The target is 5-formyltetrahydrofolate cyclo-ligase, an enzyme of folate metabolism, from Salibacterium qingdaonense. Its binding site brings together a positively charged helix, strands bearing hydrophobic and acidic side chains, and several loops, including a glycine-rich one that leads into a pair of tyrosines.

Target sequence: MHKKKEIRRHIRNQFQHTAPAERNEETGYIYQHLFHSSLWKKSATIALTMSTRNEIDTVPVIEQAWQEGRQTAVPRADPAEESMTFYRISSFQETRQEFAGIWEPEPDPEAFVPPSAFDLIIVPGMAFDREKYRIGFGGGYYDRFLQTVEAPTCALLYSFQLFERIPHEPHDIPLDFLCTREGIL

Starting design, a 66-residue minibinder: MSRYERLYRRAKRYADETDNPSDYELAEYIRESFGGSEEQLERLERAVAIVRLYGEEFDPPEYLFR

Structure prediction before any mutation:
């Protein structure tokens, strides 16, 4: 049985043992499928995470949204509530580098975006399965956030992040879409 | 229980869930920080939140030099 811990360890090893350049062709297919989808084209306000090295890079996705006149919001962690709040950004200068090279928005009340305002949510994760369940980073932040949203949810993932089946809890909410090099599932 | 101890227990719970050595290092760093300043506690609280939201690894020098 593949426990969540074992799956997370495997995925971390996959990212550590390959350079981003080795995934460039696959990354290009994933972006193309997303940008040509009706899901993307109908979206005016998009939630995304500022990506880390252990996931597909979201900076080009954010830049594409801006080039096309779409709004993007990125999260800021709230340690007291173990939650996150999204703020609209129109340039990376509206973010500040936090610990570990993570970029978070300034908590400007005028840039606040409520969950009900999103048209598309790009959800990060380590592993996904064919039923569109997700294994995240272990804090439950997105699991709690997804309970509050109505917008379509989509993950961007490499093929090694897709499993036939992964463990999940009865209360977990599967994503609506998975965007892979082969297309949107 | 102190705010430091509560944060340690939270970080330890997360590390047990992920089984990531870096997460255990963060939990131990917090335990070694018991009795520290409120400013240090707030930085550690953000570190725990960031590690869990973004899936990054704890690096003590980054927390000490902001």

The binder's first helix runs past target K5, R8 and E82. Its third helix lies against target P79, F99, I102, E104 and Y141, and a loop follows it. All structures and effects described here are computed from predicted models of the complex, and none is measured. Each variant is made from the best design so far, called the reference, and compared with it.

## Variant 1: D19G

With D19G, in the loop after the binder's first helix, predicted binding is weaker. The aspartate rests against target K5 and forms a salt bridge with target R9, whereas glycine only grazes K5. Losing the charge pair is the likely cost, and the starting design remains the reference.

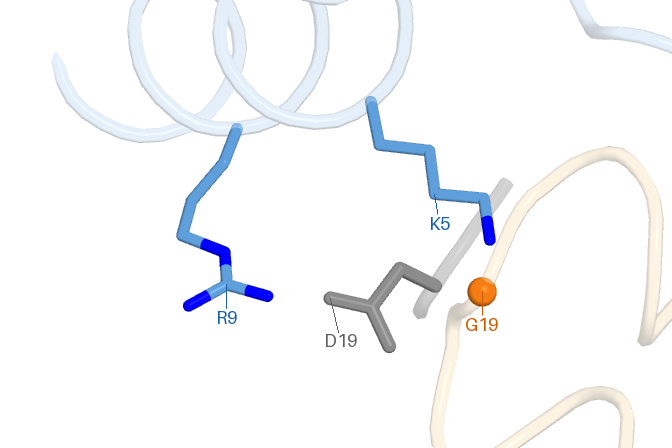
D19G beside target K5 and R9, with the old side chain in gray, the new residue in orange and target residues in blue. Here and below, any dashes link polar atoms that lie close in one sampled model; the text counts only contacts that most of the models share.

## Variant 2: E45R and F58Q

Combining E45R in the third helix with F58Q in the following loop gives a far poorer predicted binder. Binder E45 only brushes target P79, and binder F58 has no stable partner on the target, yet the variant cannot be placed with confidence. These sparse contacts do not explain the loss, and neither substitution is kept.

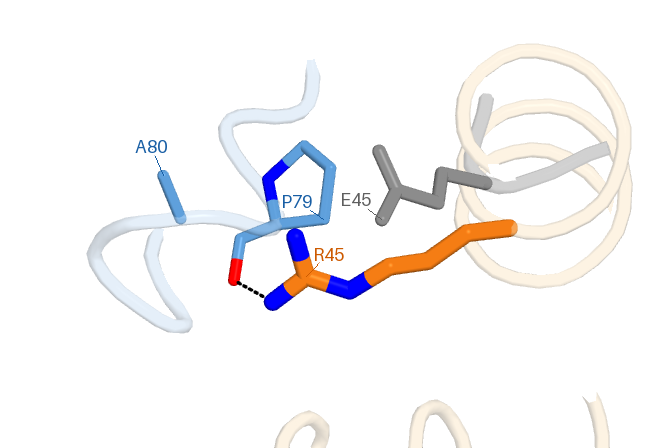
E45R near target P79 and A80.

## Variant 3: N20E, A47M and I50Q

The loop substitution N20E comes with A47M and I50Q in the third helix, and the modelled interface deteriorates sharply. In the reference, binder N20 touches target R12, A47 just reaches target F99, and I50 nestles among target E98, F99 and I102. The variant has no reliable bound arrangement and is dropped. A polar glutamine in that largely hydrophobic patch is a plausible cause, though it is not tested alone.

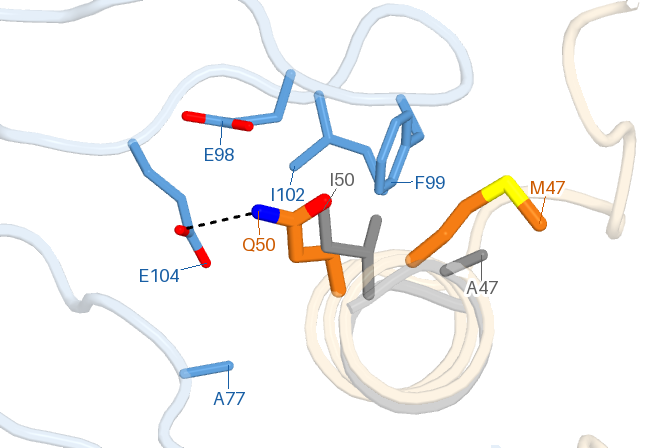
I50Q and A47M with target A77, E98, F99, I102 and E104.

## Variant 4: R43E, A47M and E57D

With R43E and A47M in the third helix and E57D in the following loop, the design is predicted to bind more tightly. Methionine lies against target F99, which alanine scarcely reaches. Binder D57 forms salt bridges with target R12 and R53, where glutamate only skims target Q16 and A100. Binder E43 comes marginally close to F99, and binder N20 loses contact with R12.

Either the added hydrophobic contact or the new charge pairs could account for the gain. All three substitutions enter the reference.

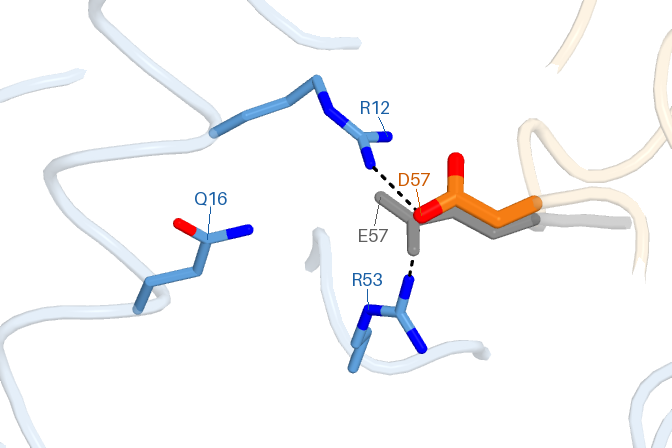
E57D with target R12, Q16 and R53.

## Variant 5: Y14F, M47A and Y54H

Y14F in the first helix, together with M47A and Y54H in the third, makes predicted binding much weaker. No trustworthy complex emerges, so the reference stands.

Each substitution could contribute. Phenylalanine lacks the hydroxyl with which binder Y14 hydrogen-bonds to target E82, and alanine gives up methionine's reach to target F99. Binder Y54 fits among target T52, P75, I102 and E104, hydrogen-bonding to E104 and the P75 backbone, a span the shorter histidine probably cannot cover.

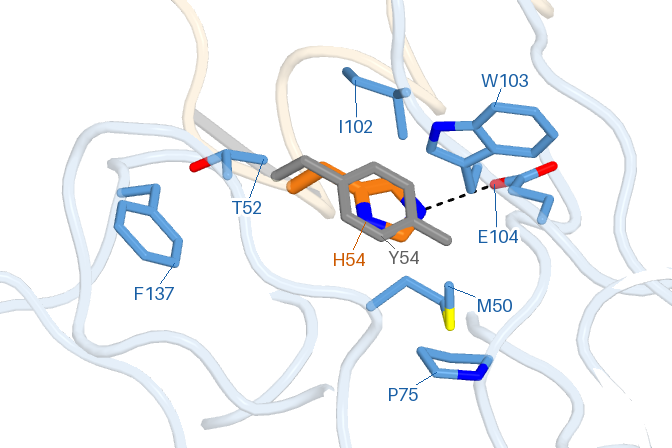
Y54H among target M50, T52, P75, I102, W103, E104 and F137.

## Variant 6: E17R

E17R reverses a charge in the first helix, and the modelled interface deteriorates. The backbone hydrogen bond to target R8 survives, but the salt bridge with it is gone. Arginine hydrogen-bonds to the backbone of target G138 instead.

Nearby, binder Y14 and T18 gain contacts, while R13 and Y14 lose polar links to target E82 and binder R10 loses its hydrogen bond to target P79. An acid appears better suited to facing R8, and E17 stays.

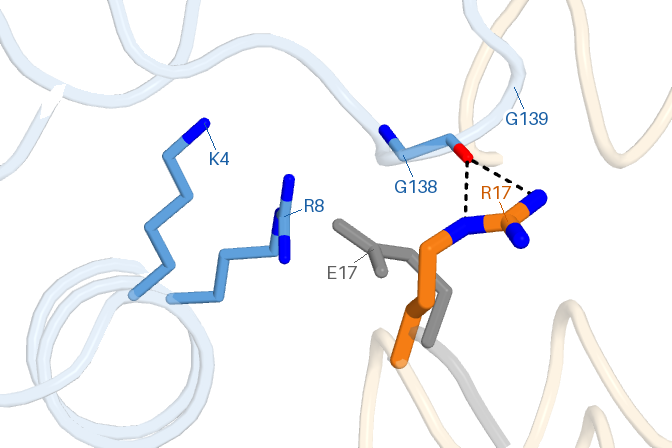
E17R with target K4, R8, G138 and G139.

## Variant 7: D19S and E43Y

Predicted binding is about the same with D19S in the first loop and E43Y in the third helix. Serine leans on target K5 as aspartate does, and tyrosine, like glutamate, hardly reaches target F99. Binder Y54 loses its packing against target P75. In this reference D19 already lacks its salt bridge to target R9, which may be why its charge is dispensable. Neither substitution is adopted.

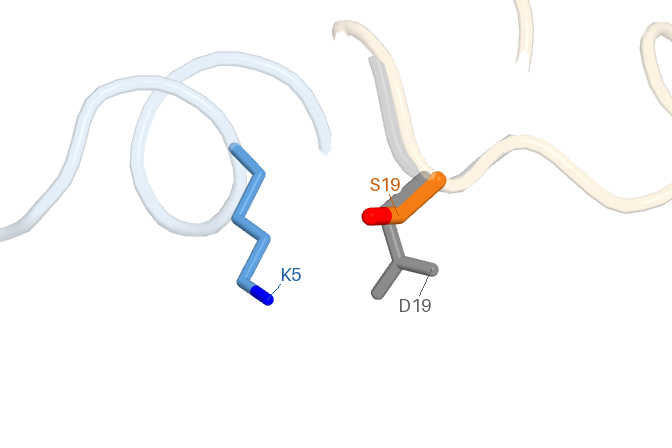
D19S beside target K5.

## Variant 8: E56R

With E56R, in the loop after the third helix, the design is predicted to bind far more weakly. The glutamate lies against target T52, A100 and I102 and pairs with target R53. Arginine would put a bulky positive group next to that positive residue, which may be why the binder's placement becomes uncertain. The reference is unchanged.

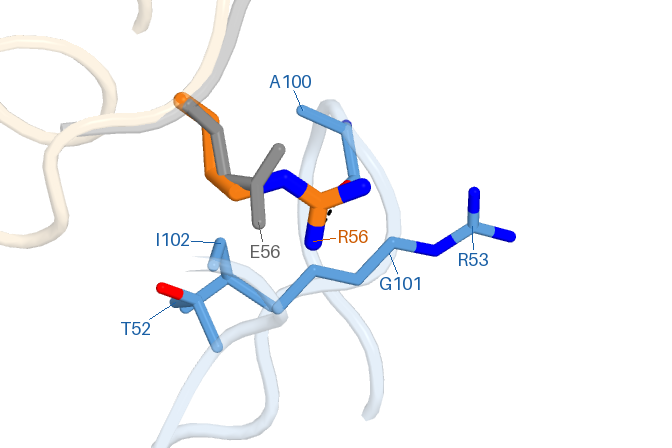
E56R with target T52, R53, A100, G101 and I102.

## Variant 9: E17R, R46E and I50L

E17R in the first helix, joined by R46E and I50L in the third, yields a much poorer predicted binder. It has no dependable docking and is set aside.

Although close to target R76, binder R46 forms salt bridges with target E98 and E104, hydrogen-bonds to the target's A77 backbone and touches its P79. Glutamate would probably be repelled by those acids. Leucine also changes the shape offered to target F99 and I102, and E17R is unfavorable alone, so the loss cannot be assigned to one substitution.

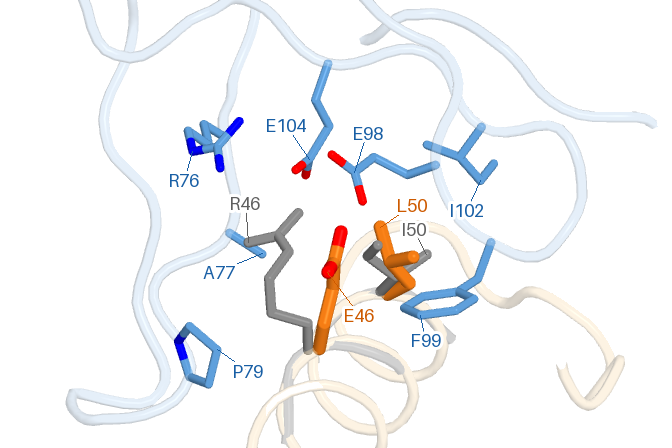
R46E and I50L, laid onto the reference pose, with target R76, A77, P79, E98, F99, I102 and E104.

## Variant 10: E45N

On its own, E45N in the third helix makes the modelled interface deteriorate severely. Glutamate has only a glancing contact with target P79, so the contacts do not explain why the variant lacks a credible bound position. Asparagine's low helix propensity or the lost negative charge might matter. E45 is retained.

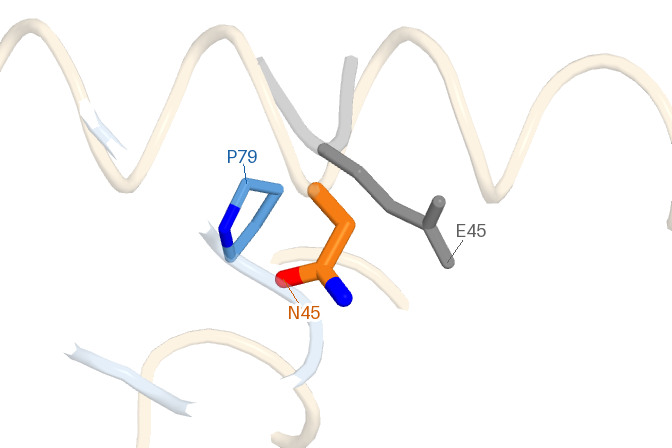
E45N beside target P79.

## Variant 11: R52G and Y54V

R52G and Y54V shorten two side chains on the third helix, and predicted binding is weaker. Binder R52 hydrogen-bonds to the backbone of target F137 and lies along target G139 and Y141, all of which glycine scarcely touches. Valine still meets target T52 and I102 but loses tyrosine's hydrogen bonds and packing with target P75 and E104.

Binder R46, L53 and D57 also shed contacts, while N20 regains target R12. A less filled pocket and a more flexible helix may both contribute, and the pair is discarded.

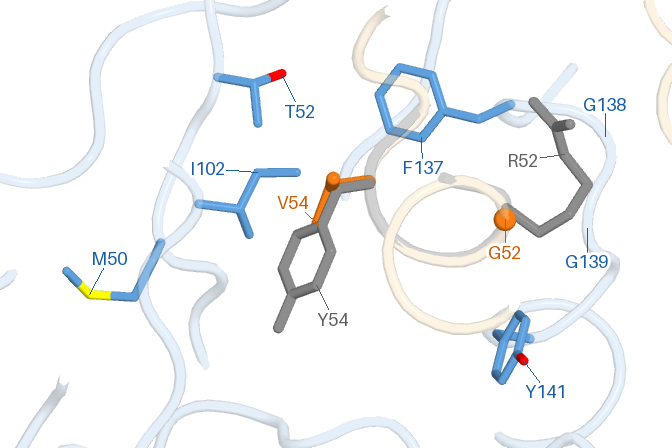
Y54V and R52G with target M50, T52, I102, F137, G138, G139 and Y141.

## Variant 12: R52Q

With R52Q alone in the third helix, the modelled interface improves. Glutamine stays against target Y141 but gives up the hydrogen bond to the backbone of target F137. Binder Y14 takes over that backbone and touches target G138, while binder R10 gains a hydrogen bond to Y141. In exchange, binder R13 and Y14 let go of target E82, and Y54 loses packing against target P75.

A medium-sized side chain may leave room for the first helix to settle on the glycine-rich loop, while preserving packing that glycine cannot supply. This variant becomes the reference.

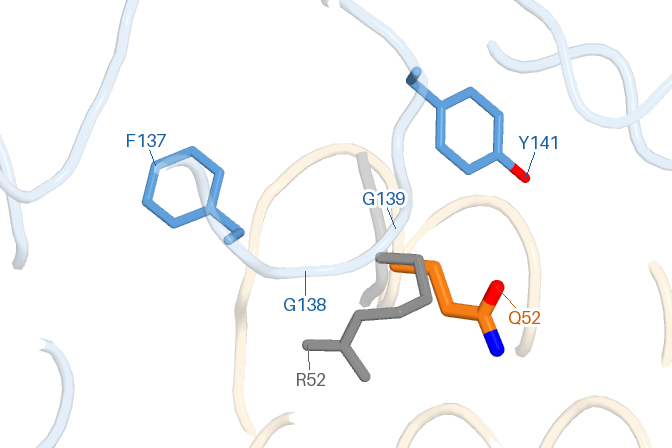
R52Q with target F137, G138, G139 and Y141.

## Variant 13: E45S and I50Q

The third-helix pair E45S and I50Q is predicted to bind much more weakly. In the reference, binder I50 covers target E98, F99 and I102, and E45 sits at the edge of target P79. The variant finds no convincing placement and is not kept. Burying a polar amide could be costly, but position 45 is sensitive by itself, so I50Q cannot take sole blame.

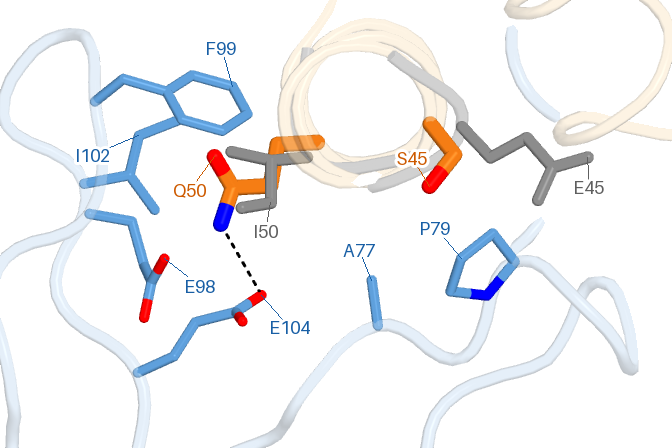
I50Q and E45S with target A77, P79, E98, F99, I102 and E104.

## Variant 14: D23H and E56V

D23H in the second helix and E56V in the loop after the third produce a better predicted binder. Position 23 makes no lasting target contact with either side chain. Valine gives up the salt bridge to target R53, keeps target T52 and I102, and adds target A100. Binder P61 now meets target F99, although binder R10 and D57 lose salt bridges and Y54 loses contact with T52.

A compact hydrophobic residue seems to suit this patch, which suggests that E56R suffers from more than the loss of an acid. An indirect effect of D23H remains possible, and both substitutions are carried forward.

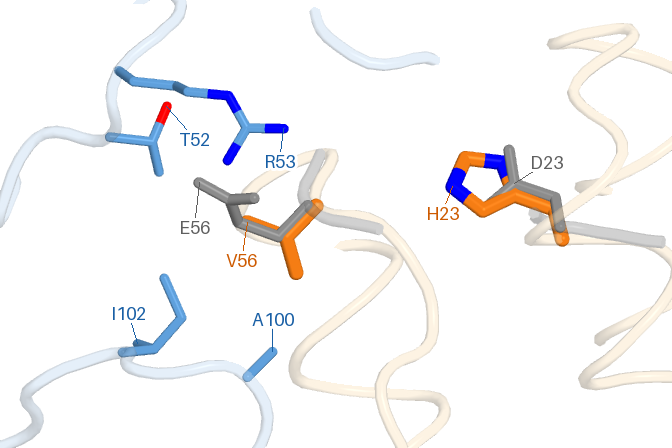
E56V and D23H, with target T52, R53, A100 and I102.

## Variant 15: N20E and F65L

The loop substitutions N20E and F65L leave the modelled interface about as good as before. Unlike asparagine in this reference, binder E20 reaches target R12 and forms a salt bridge, and binder R10 regains its pairing with target E82. Position 65 has no consistent target contact either way. The added charge pairs may do little more than repay the cost of displacing water, and the reference stands.

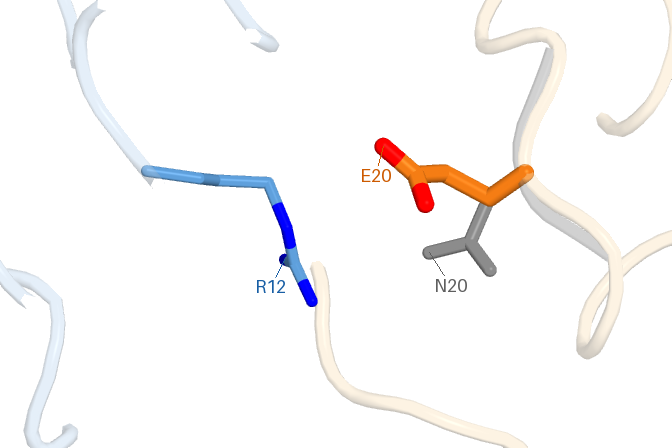
N20E beside target R12.

## Variant 16: E17R, M47L and F58R

With E17R in the first helix, M47L in the third and F58R in the following loop, the design is predicted to bind more weakly. Binder R17 again lacks the salt bridge to target R8, despite hydrogen bonds to R8 and the target's G138 backbone.

Leucine maintains contact with target F99, but binder positions 58 and 51, which both touch that ring in the reference, lose it. New contacts from binder R10, R46 and I50 apparently do not compensate, and I50 also leaves target E104. E17R alone might explain the decline, and none of the three is kept.

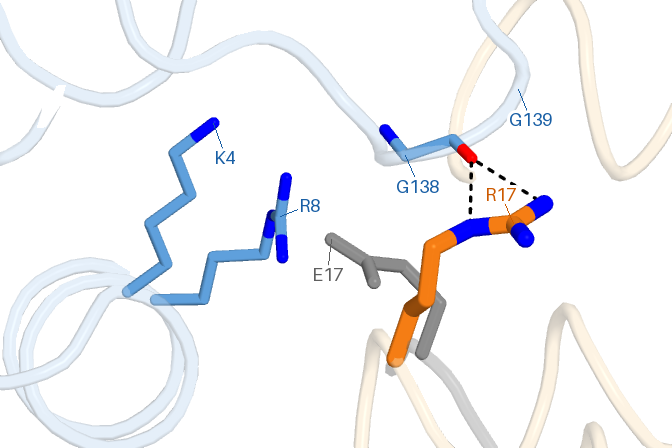
E17R near target K4, R8, G138 and G139.

## Variant 17: D19G

D19G, made in the first loop of the current reference, leaves predicted binding essentially unchanged. Contact with target K5 fades as before, while binder R10 recovers its salt bridge to target E82. This time the aspartate has no pairing with target R9 to lose, which may explain the contrast with variant 1. The reference keeps D19.

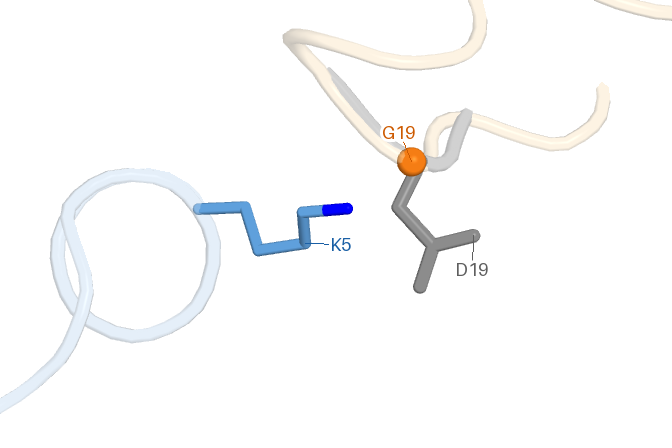
D19G next to target K5.

## Variant 18: E17D and Y54I

When E17D in the first helix accompanies Y54I in the third, predicted binding is far weaker. The bound arrangement is uncertain, and the variant is dropped. Aspartate keeps the charge but may fall short of target R8 and G138. Isoleucine cannot reproduce tyrosine's hydrogen bonds to target E104 and the P75 backbone. Since the variant containing Y54V loses those too and still docks, their absence is probably not the whole explanation.

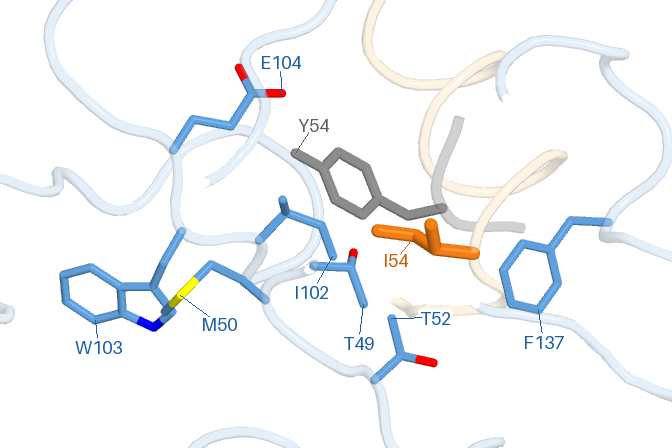
Y54I, laid onto the reference pose, with target T49, M50, T52, I102, W103, E104 and F137.

## The resulting design

The best design is variant 14, a far better predicted binder than the start, with a confidently modelled interface. It carries D23H, R43E, A47M, R52Q, E56V and E57D.

Its sequence: MSRYERLYRRAKRYADETDNPSHYELAEYIRESFGGSEEQLEELERMVAIVQLYGVDFDPPEYLFR

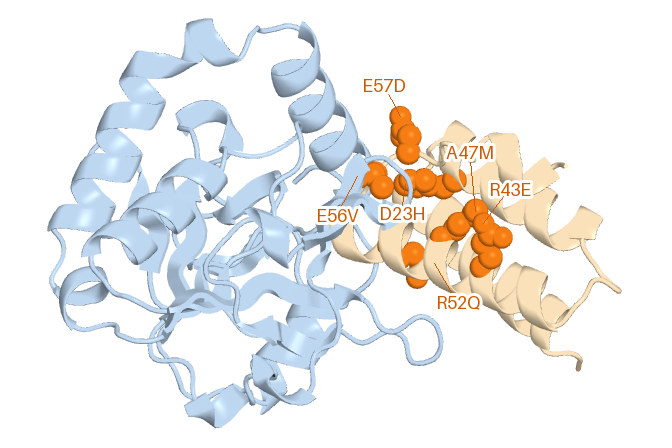
The whole final complex, with the target in pale blue, the binder in pale orange and side chains that differ from the start as orange spheres.

## What this target wants from a binder

The predictions favor a hydrophobic face on the third helix and the loop after it. Binder M47, I50, V51, F58 and P61 gather around target F99, while binder L53, never varied, sits among target P75, A77, M84, Y141 and Y142. Tyrosine at binder position 54 combines packing with hydrogen bonds to target E104 and the P75 backbone. Every variant replacing I50 or Y54 is a poorer predicted binder, though each carries other substitutions too.

Around this core, the models favor a compact nonpolar residue at binder position 56, as judged alongside D23H, and glutamine over arginine at 52. On the first helix they favor glutamate at 17 opposite target R8, with binder R10 hydrogen-bonding to target P79 and Y141, and binder Y14 to target F137. Positions 19 and 20 appear tolerant in the later references.

The predictions argue against arginine at binder positions 17 and 56, both of which face target arginines. Less certainly, they disfavor a polar residue at 50, an acid at 46 and glycine at 52. They also favor keeping glutamate at 45: it only contacts target P79, yet every variant that replaces it is predicted to bind far more weakly.